# Reading a binder's interface, one replacement at a time

The binder covers a mixed patch of its target: the edges of neighboring strands, with backbone free to pair and glutamates alongside nonpolar side chains, flanked by loops that carry several arginines, a histidine and a methionine. The target is a macroglobulin domain-containing protein from Chloroflexota, and the sequence shown may be only one of its domains. The structures are computed, and so is every outcome, which rests on how the modelled interface scores; nothing here is measured.

Target: MNIDFFDSKDVPQPRANIKIERLEAKPYPDGWRIKLMIDVTPFQDRPSLEVRVLTAQGREVAELSIIETMHRAMEFTVHVRGVSSPVGDYVVEADLYYDDRATPQDKQQIPFSIQPAAANN

Starting binder, an 80-residue minibinder: QDDGDYVDVDFYVQLRNRTIRLPFRAPADERRFRVDVRLDPRTNEYTVEIFTRDGRSRMFVFPARPGDPLELDVTVERRR

The two are predicted to dock like this:
């Protein structure tokens, strides 16, 4: 029998306390797909998120809208589009909001890179 | 119509007791959209991905509720 502990961050929180707790991007070996891992604070009310993947030059190559998620821990696959090669440097940006997408209450961004398929150079 | 060659387009997904609005910015001359729809049985979430012919896409994820249909009815409206 397992005894479960709840620490304070696992208790569902009111809207004002909800933040993005994890944002990660892992390219698939093909370089064209990206696994996004997104965690948010456990919530009483379901938040929404706007997620974008940008090249270093600011070009959007993927967009994901998450509407009133039911899950604090999320994983999605997105495709890089609109470039001739996926190799390069990127930023994933995530905005967390409730009522107005233009007024997010939390914003996070992380850089990542997509490497050529041959990793032993 | 906002930034030059792009306009706002609303996609509406009709569900049992609700309508989900999916806002999308499309090239002003776009007349047809490819829409991929699926329901993930692990998470009980719909995924809707909308494509334009210029290679852009946007993916939307939203939860299913009891009684929502297996096949979605999606309509589109250009905003003015």
């Amino acid at each position: 029998m397992n005894i479960d502990f709840f620490d304070s961050k696992d208790v569902p929180q009111p809207r004002a306390n909800i933040k993005i707790e994890r944002l990660e991007a892992k390219p698939y070996p093909d370089g064209w797909r990206i696994k996004l891992m997104i965690d948010v604070t456990p919530f009483q009310d379901r938040p929404s998120l706007e997620v974008r993947v940008l090249t270093a030059q600011g070009r959007e190559v993927a967009e994901l809208s998450i509407i009133e998620t039911m899950h604090r821990a999320m994983e999605f696959t997105v495709h890089v589009r609109g470039v001739s090669s996926p190799v390069g440097d990127y930023v994933v940006e995530a905005d967390l909001y409730y009522d107005d997408r233009a007024t997010p209450q939390d914003k996070q961004q992380i850089p990542f890179s997509i490497q050529p398929a041959a990793a032993n150079n | 119509q906002d930034d030059g060659d792009y306009v706002d387009v609303d996609f509406y997904v009709q569900l049992r007791n609700r309508t989900i609005r999916l806002p999308f910015r499309a090239p002003a001359d776009e007349r047809r959209f490819r829409v991929d729809v699926r329901l993930d049985p692990r998470t009980n979430e719909y995924t809707v991905e909308i494509f334009t012919r210029d290679g852009r896409s946007r993916m939307f994820v939203f939860p299913a509720r009891p009684g929502d249909p297996l096949e979605l009815d999606v309509t589109v409206e250009r905003r003015r």

The binder's strand 5 lies at the center. Its Met59 and Val61 pair backbone to backbone with target Glu63, Ser65 and Ile67, while its Arg58 forms salt bridges with target Glu50 and Glu63. The starting design is the first parent; a candidate that is predicted to do better replaces it.

## 1. Arg65→Tyr

Q: Binder Arg65, in a loop after strand 5, sits near target Arg46, which has the same charge. Would you expect Arg65→Tyr to loosen this binder's hold on the target?

A: No, the hold is predicted to tighten, and by a wide margin. This candidate becomes the parent. Tyr65 hydrogen-bonds to Arg46 and rests against it. A likely reason is that a neutral aromatic ring removes the repulsion between two positive charges.

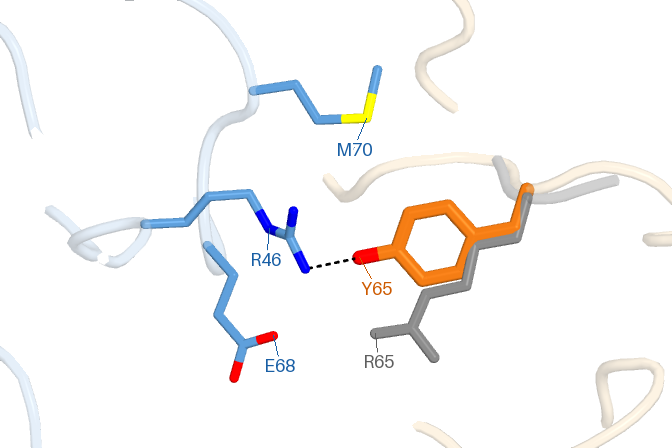
Arg65→Tyr, with the old side chain gray, the new one orange, and target Arg46, Glu68 and Met70 blue. In every panel, a dashed line is a polar contact in that particular model; the text counts only contacts that most of the models share.

## 2. Phe24→Val/Met59→Glu

Q: Phe24, in strand 2, has no steady contact with the target. Met59, in strand 5, pairs through its backbone with target Glu63 and Ser65 and lies against Leu64. Would the binder bind better or worse after Phe24→Val/Met59→Glu?

A: Much worse, by prediction, so the parent stays. The model finds no dependable placement for this candidate, so its new contacts are unknown. Glutamate beside Leu64 and near the target's own Glu63 is a plausible culprit, but the pair is not separated here.

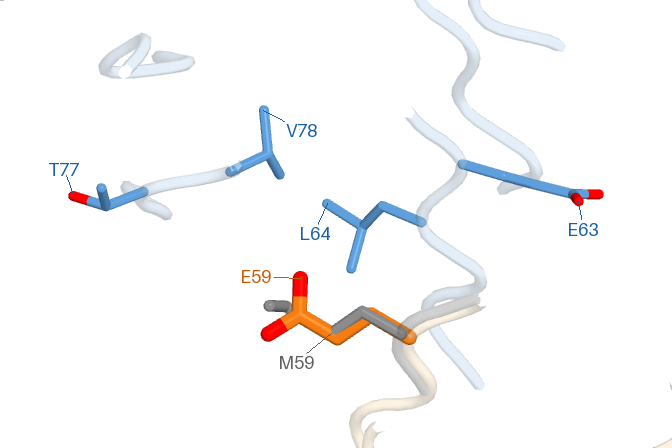
Met59→Glu, laid onto the earlier design's pose, with target Glu63, Leu64, Thr77 and Val78.

## 3. Arg53→Ser/Val74→Met

Q: Arg53, in a loop, and Val74, in strand 6, both lack steady target contacts. Will Arg53→Ser/Val74→Met let the binder engage the target more strongly?

A: Yes, more strongly, according to the prediction, and both replacements are carried forward in the new parent. Yet neither Ser53 nor Met74 gains a steady contact. The contacts do not explain the gain, nor show which replacement matters.

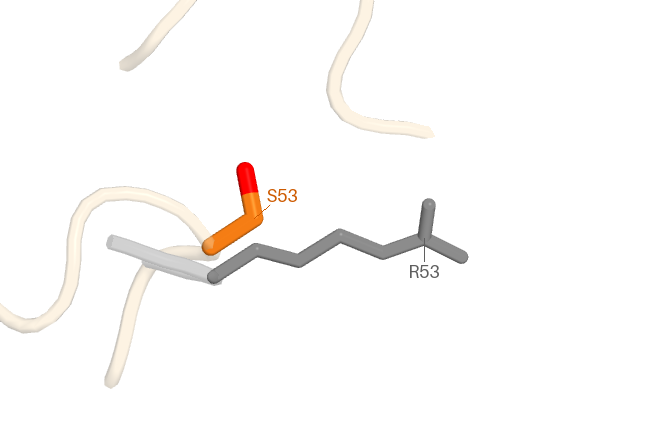
Arg53→Ser, with no target residue close enough to be drawn.

## 4. Thr43→Val/Glu45→Asn

Q: Thr43, in a loop, hydrogen-bonds through its backbone to target His71. Glu45, in strand 4, lightly grazes Thr69, Met70, His71 and Phe76. Is the effect of Thr43→Val/Glu45→Asn on affinity positive, negative, or null?

A: Negative, and strongly so, in the computed ranking; the parent is kept. The candidate's position on the target cannot be modelled reliably. Since valine still has a backbone, the lost side-chain chemistry alone gives no clear reason, and the two replacements remain entangled.

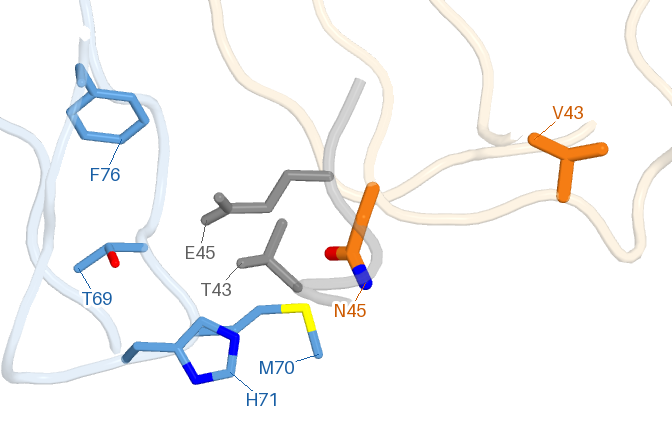
Glu45→Asn and Thr43→Val, with target Thr69, Met70, His71 and Phe76.

## 5. Met59→Leu/Tyr65→Pro

Q: Met59 pairs with the target's strand and covers Leu64; Tyr65 holds Arg46 by a hydrogen bond and by contact. Would you expect Met59→Leu/Tyr65→Pro to loosen this binder's hold on the target?

A: Yes, it is expected to loosen, and the parent is unchanged. Leu59 keeps all of Met59's contacts, but Pro65 has no steady one. Binder Arg18 gains a salt bridge with target Glu68, evidently too little to compensate. Losing tyrosine's polar, aromatic contact probably contributes.

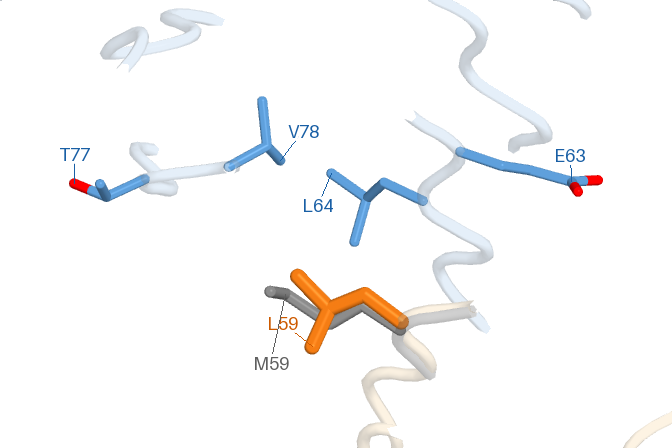
Met59→Leu, with target Glu63, Leu64, Thr77 and Val78.

## 6. Pro23→Ser

Q: Pro23, in strand 2 at the edge of the interface, rests against target Arg101. Would the binder bind better or worse after Pro23→Ser?

A: Neither; the predicted binding is about the same, and the parent remains. Ser23 has only a faint touch on Arg101. The likely inference is that this small peripheral contact contributes little.

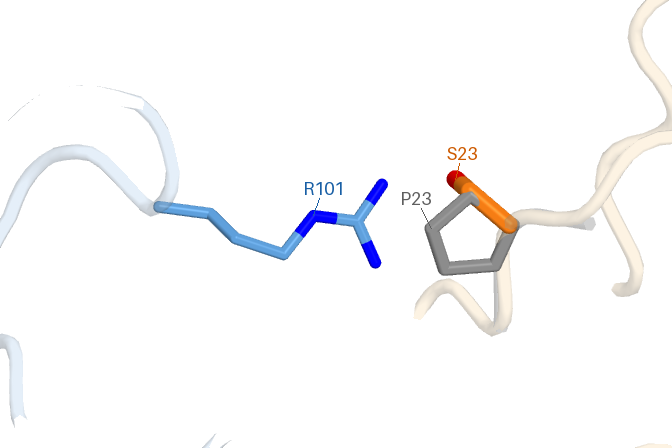
Pro23→Ser, with target Arg101.

## 7. Arg58→Asn

Q: Arg58, in strand 5, forms salt bridges with target Glu50 and Glu63, leans on Glu63 and hydrogen-bonds to Ser65, despite a like charge nearby at Arg101. Will Arg58→Asn let the binder engage the target more strongly?

A: No, far less strongly in the model, so the parent stands. Asn58 only brushes Glu63. Elsewhere, the binder loses Thr43's backbone hydrogen bond to His71 and Phe51's contact with Arg81. Asparagine is neutral, so it cannot replace the salt bridges, which probably matters most.

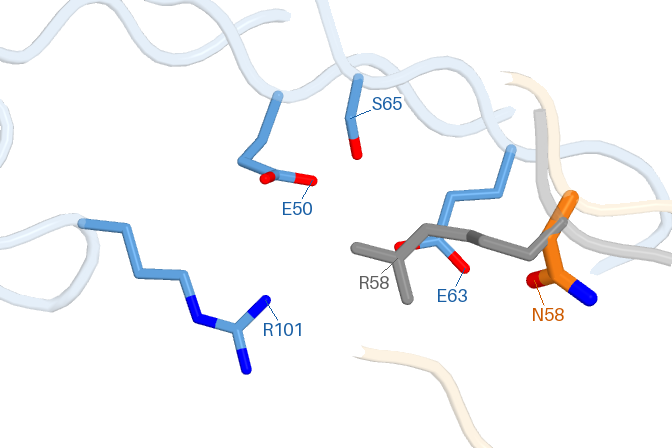
Arg58→Asn, with target Glu50, Glu63, Ser65 and Arg101.

## 8. Ser57→Trp/Pro63→Ala

Q: Both residues lie in strand 5. Ser57 hydrogen-bonds to target Arg81, and Pro63 sits against Glu68 and Met70. Is the effect of Ser57→Trp/Pro63→Ala on affinity positive, negative, or null?

A: Negative, with a large predicted drop; the parent holds. Trp57 covers Ala62, Val78 and Arg81, and Met59 newly reaches Phe76. However, Ala63 keeps only Met70, and binder Glu49 loses its salt bridge with Arg81. Tryptophan's bulk may disturb this charged corner, though the pair leaves the cause unresolved.

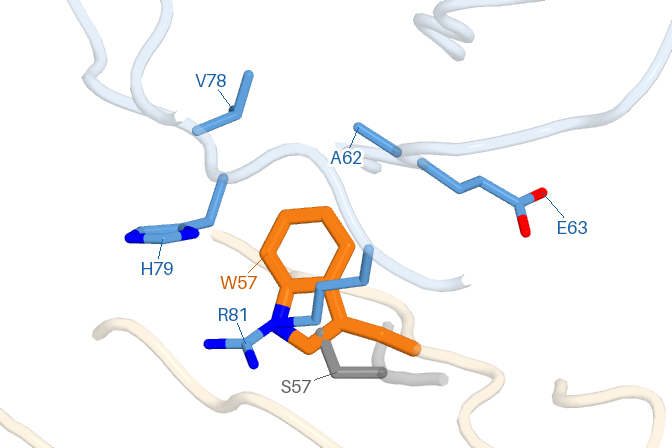
Ser57→Trp, with target Ala62, Glu63, Val78, His79 and Arg81.

## 9. Pro63→Lys

Q: Pro63 touches target Glu68 and Met70. Would you expect Pro63→Lys, made alone, to loosen this binder's hold on the target?

A: Yes, it is predicted to loosen severely, and the parent is retained. No trustworthy placement emerges, so Lys63's contacts are unknown. Lysine might have been drawn to Glu68, but a charged chain suits nonpolar Met70 poorly, which may be part of the reason.

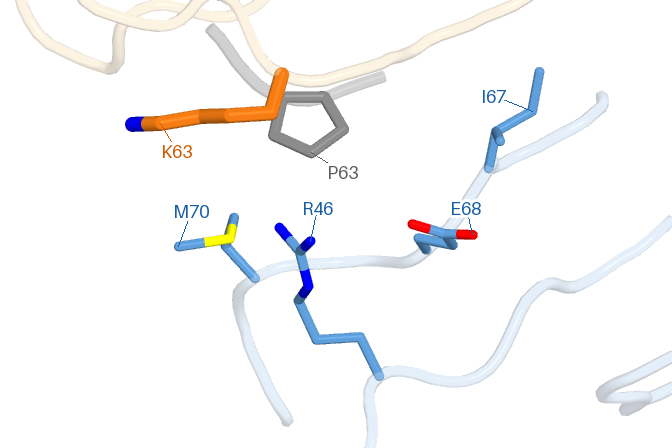
Pro63→Lys, with target Arg46, Ile67, Glu68 and Met70.

## 10. Met59→Ile/Tyr65→Arg

Q: Met59 covers target Leu64 beside its backbone pairing, and Tyr65 engages Arg46. Would the binder bind better or worse after Met59→Ile/Tyr65→Arg?

A: Much worse, apparently, on the computed evidence; the parent continues. Ile59 keeps the backbone pairing and Leu64, and adds Val78, while Arg65 has no steady contact. Returning a positive charge near Arg46 is the likelier problem, though the replacements were not tested apart.

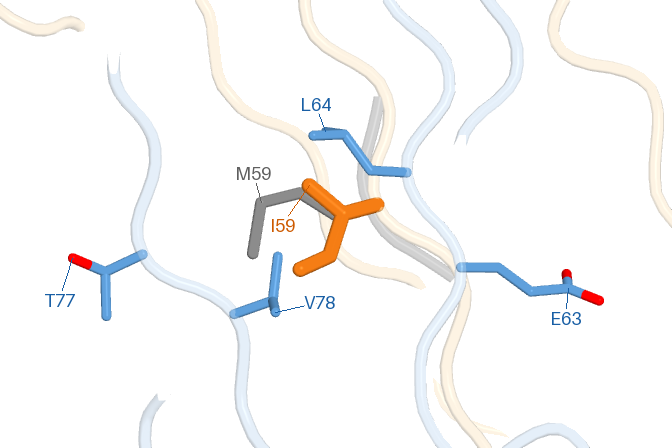
Met59→Ile, with target Glu63, Leu64, Thr77 and Val78.

## 11. Asn44→Ser/Arg58→Met

Q: Asn44, in strand 4, grazes target Met70; Arg58 makes the salt bridges with Glu50 and Glu63. Will Asn44→Ser/Arg58→Met let the binder engage the target more strongly?

A: No, much less strongly, the prediction says, and the parent stays in place. Ser44 still grazes Met70, but Met58 only skims Glu63, and the whole binder shifts. Methionine has no charge to offer the two glutamates, a probable factor.

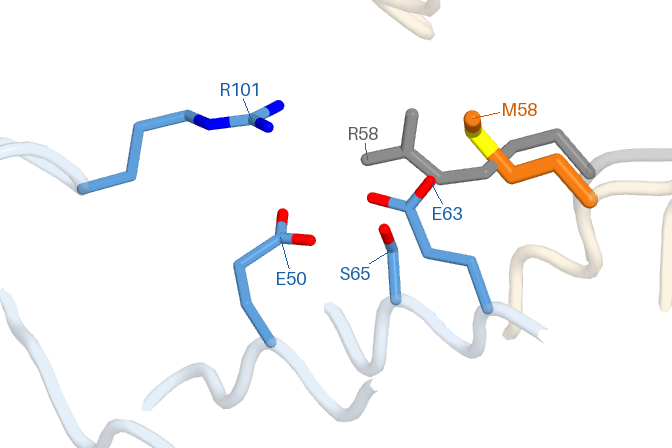
Arg58→Met, with target Glu50, Glu63, Ser65 and Arg101.

## 12. Arg58→Tyr/Val61→Asn

Q: Arg58 bridges to target Glu50 and Glu63. Val61, also in strand 5, pairs through its backbone with Ser65 and Ile67, and its side chain meets Phe76. Is the effect of Arg58→Tyr/Val61→Asn on affinity positive, negative, or null?

A: Negative, and heavily so by prediction; the parent is not replaced. The modelled placement is too uncertain to read contacts from. Tyrosine lacks arginine's charge and asparagine is a poorer match for Phe76; either could contribute.

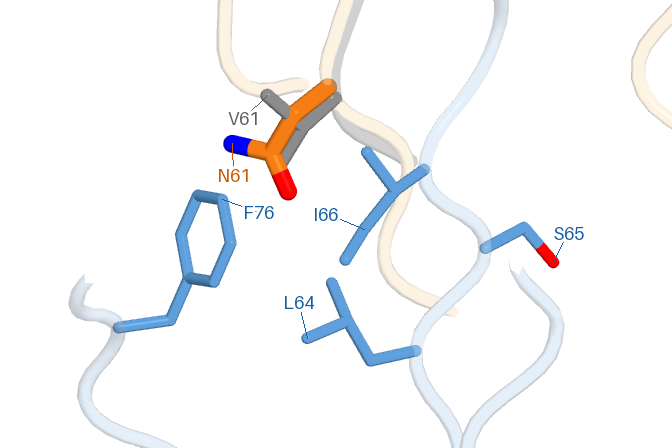
Val61→Asn, laid onto the earlier design's pose, with target Leu64, Ser65, Ile66 and Phe76.

## 13. Met59→Tyr/Tyr65→Pro

Q: Met59 lies on target Leu64, and Tyr65 on Arg46. Would you expect Met59→Tyr/Tyr65→Pro to loosen this binder's hold on the target?

A: Yes, the modelled hold loosens, and the parent survives. Tyr59 keeps the earlier contacts, adds Val78, and hydrogen-bonds to the backbone of His79; Arg18 again gains a salt bridge with Glu68. Pro65 has no steady contact. Losing Tyr65's grip on Arg46 plausibly outweighs these gains.

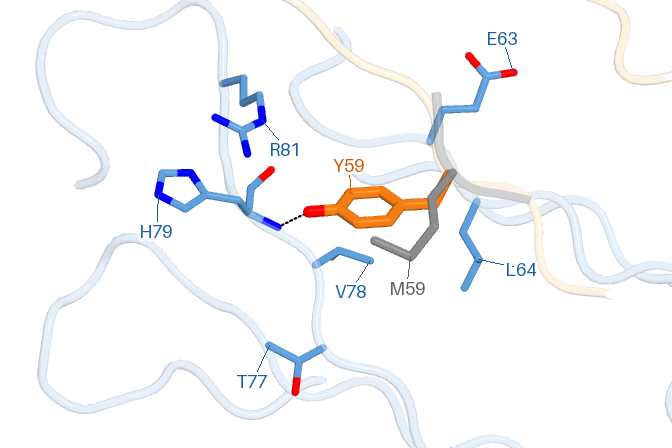
Met59→Tyr, with target Glu63, Leu64, Thr77, Val78, His79 and Arg81.

## 14. Phe51→Leu/Arg58→Asp

Q: Phe51, in strand 4, lies against target Arg81, and Arg58 pairs with Glu50 and Glu63. Would the binder bind better or worse after Phe51→Leu/Arg58→Asp?

A: Far worse, in the model's estimate; the parent remains the reference. No reliable placement is found. Aspartate would set a negative charge facing two others, a likely source of repulsion, although Phe51→Leu may share the blame.

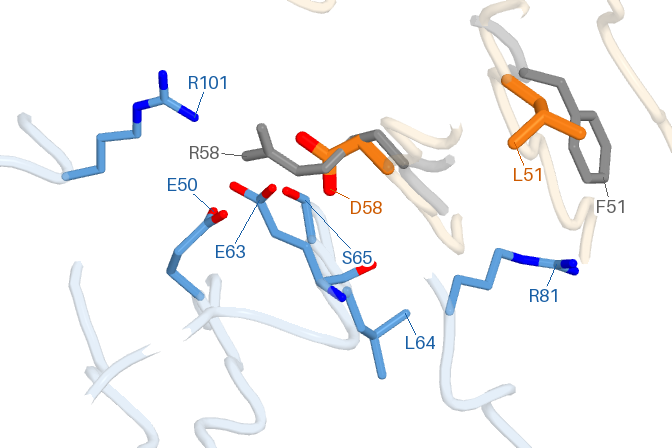
Arg58→Asp and Phe51→Leu, laid onto the earlier design's pose, with target Glu50, Glu63, Leu64, Ser65, Arg81 and Arg101.

## 15. Phe51→Glu

Q: Phe51 rests on target Arg81, a positively charged residue. Will Phe51→Glu let the binder engage the target more strongly?

A: No, less strongly, by prediction, so the parent is kept. Despite its opposite charge, Glu51 makes only slight contact with Arg81, and Ser57 loses its hydrogen bond there. The aromatic ring's broad contact seems to be worth more than the potential attraction.

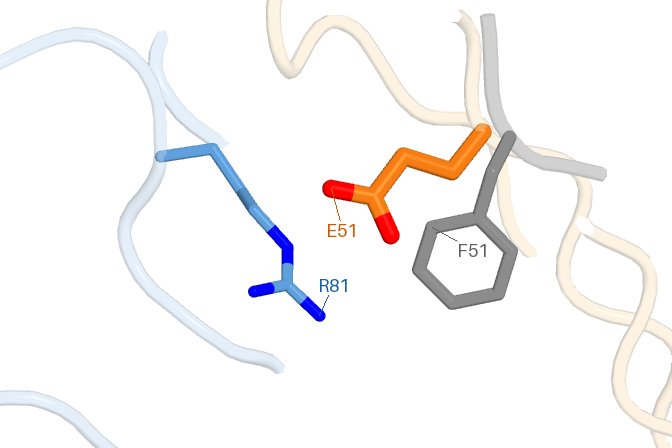
Phe51→Glu, with target Arg81.

## 16. Met59→Arg

Q: Met59 lies against target Leu64 between backbone pairings to Glu63 and Ser65. Is the effect of Met59→Arg, made alone, on affinity positive, negative, or null?

A: Negative, with a large expected loss, and the parent stays. The candidate has no dependable modelled position. A charged side chain is a poor partner for Leu64, which is the probable reason.

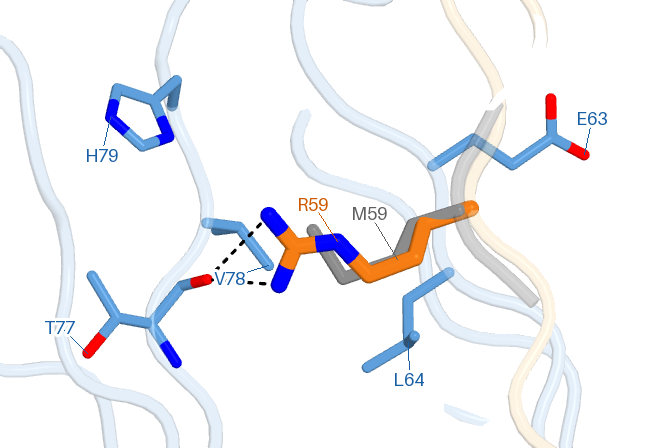
Met59→Arg, with target Glu63, Leu64, Thr77, Val78 and His79.

## 17. Arg58→Leu

Q: Arg58 holds target Glu50 and Glu63 by salt bridges and Ser65 by a hydrogen bond. Would you expect Arg58→Leu, made alone, to loosen this binder's hold on the target?

A: Yes, it is predicted to loosen greatly; the parent is unchanged. The model cannot place this candidate with confidence. Leucine can neither balance the glutamates' charge nor hydrogen-bond to Ser65, which fits the loss.

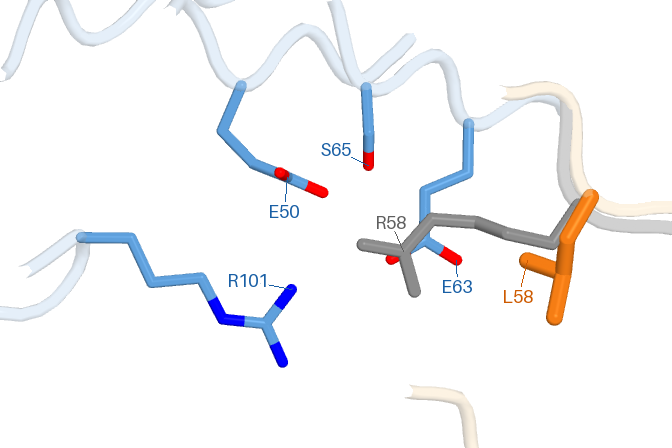
Arg58→Leu, laid onto the earlier design's pose, with target Glu50, Glu63, Ser65 and Arg101.

## 18. Thr43→Gln

Q: Thr43 hydrogen-bonds through its backbone to target His71. Would the binder bind better or worse after Thr43→Gln?

A: Much worse, by the computed ranking, and the parent stands. Gln43 has no steady contact. Asn44 gains Met70 and Met59 gains Phe76, but Glu49 and Ser57 both lose Arg81. Glutamine also has a backbone, so side-chain chemistry does not plainly explain the lost bond.

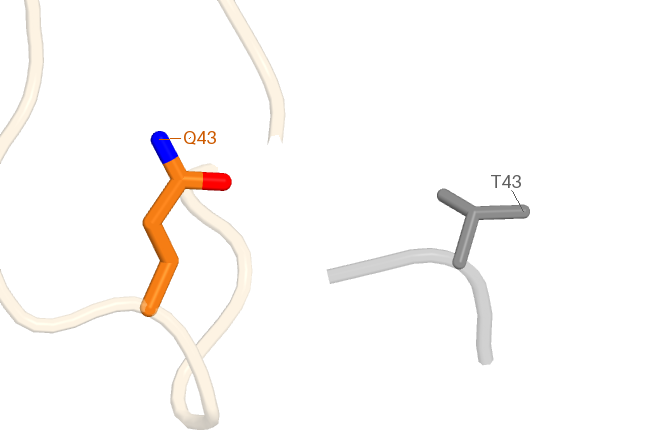
Thr43→Gln, with the old binder laid onto the new pose and no target residue close enough to be drawn.

## The resulting design and its lessons

The overall best is the parent from candidate 3, carrying Arg65→Tyr, Arg53→Ser and Val74→Met. It is predicted to bind far better than the starting design.

Final binder: QDDGDYVDVDFYVQLRNRTIRLPFRAPADERRFRVDVRLDPRTNEYTVEIFTSDGRSRMFVFPAYPGDPLELDMTVERRR

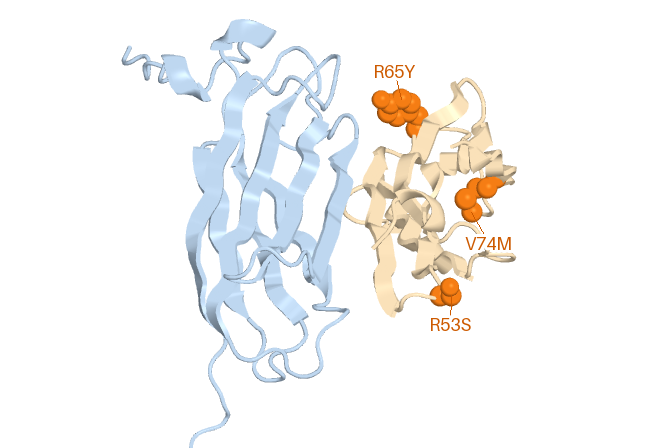
The whole final complex, target pale blue and binder pale orange, with the side chains that differ from the start as orange spheres.

What does this target want from a binder? The predictions favor a strand 5 that pairs with the target's Glu63 to Ile67 stretch. At position 58 they favor arginine, to answer Glu50 and Glu63: neutral asparagine and leucine each fail alone, and aspartate fares no better in a pair. Position 59 favors an uncharged side chain against Leu64. Arginine there is costly alone; leucine, isoleucine and tyrosine keep the contacts but were tried only alongside changes at 65, so their own worth is open.

Position 65 favors tyrosine beside Arg46 over the original arginine, and losing it accompanies every weaker pair that includes it. Position 51 favors an aromatic ring on Arg81 over glutamate. Position 63 favors proline over lysine, while alanine's effect is unresolved. Threonine at 43 is best left alone, even though the reason is unclear. Nonpolar valine at 61 suits Phe76, but its importance was never isolated. Position 23 appears tolerant.

Above all, the predictions advise against placing positive charge near Arg46, removing it opposite the glutamates, or putting charge against Leu64. They also caution that added contacts, as with Trp57, do not guarantee a stronger predicted hold.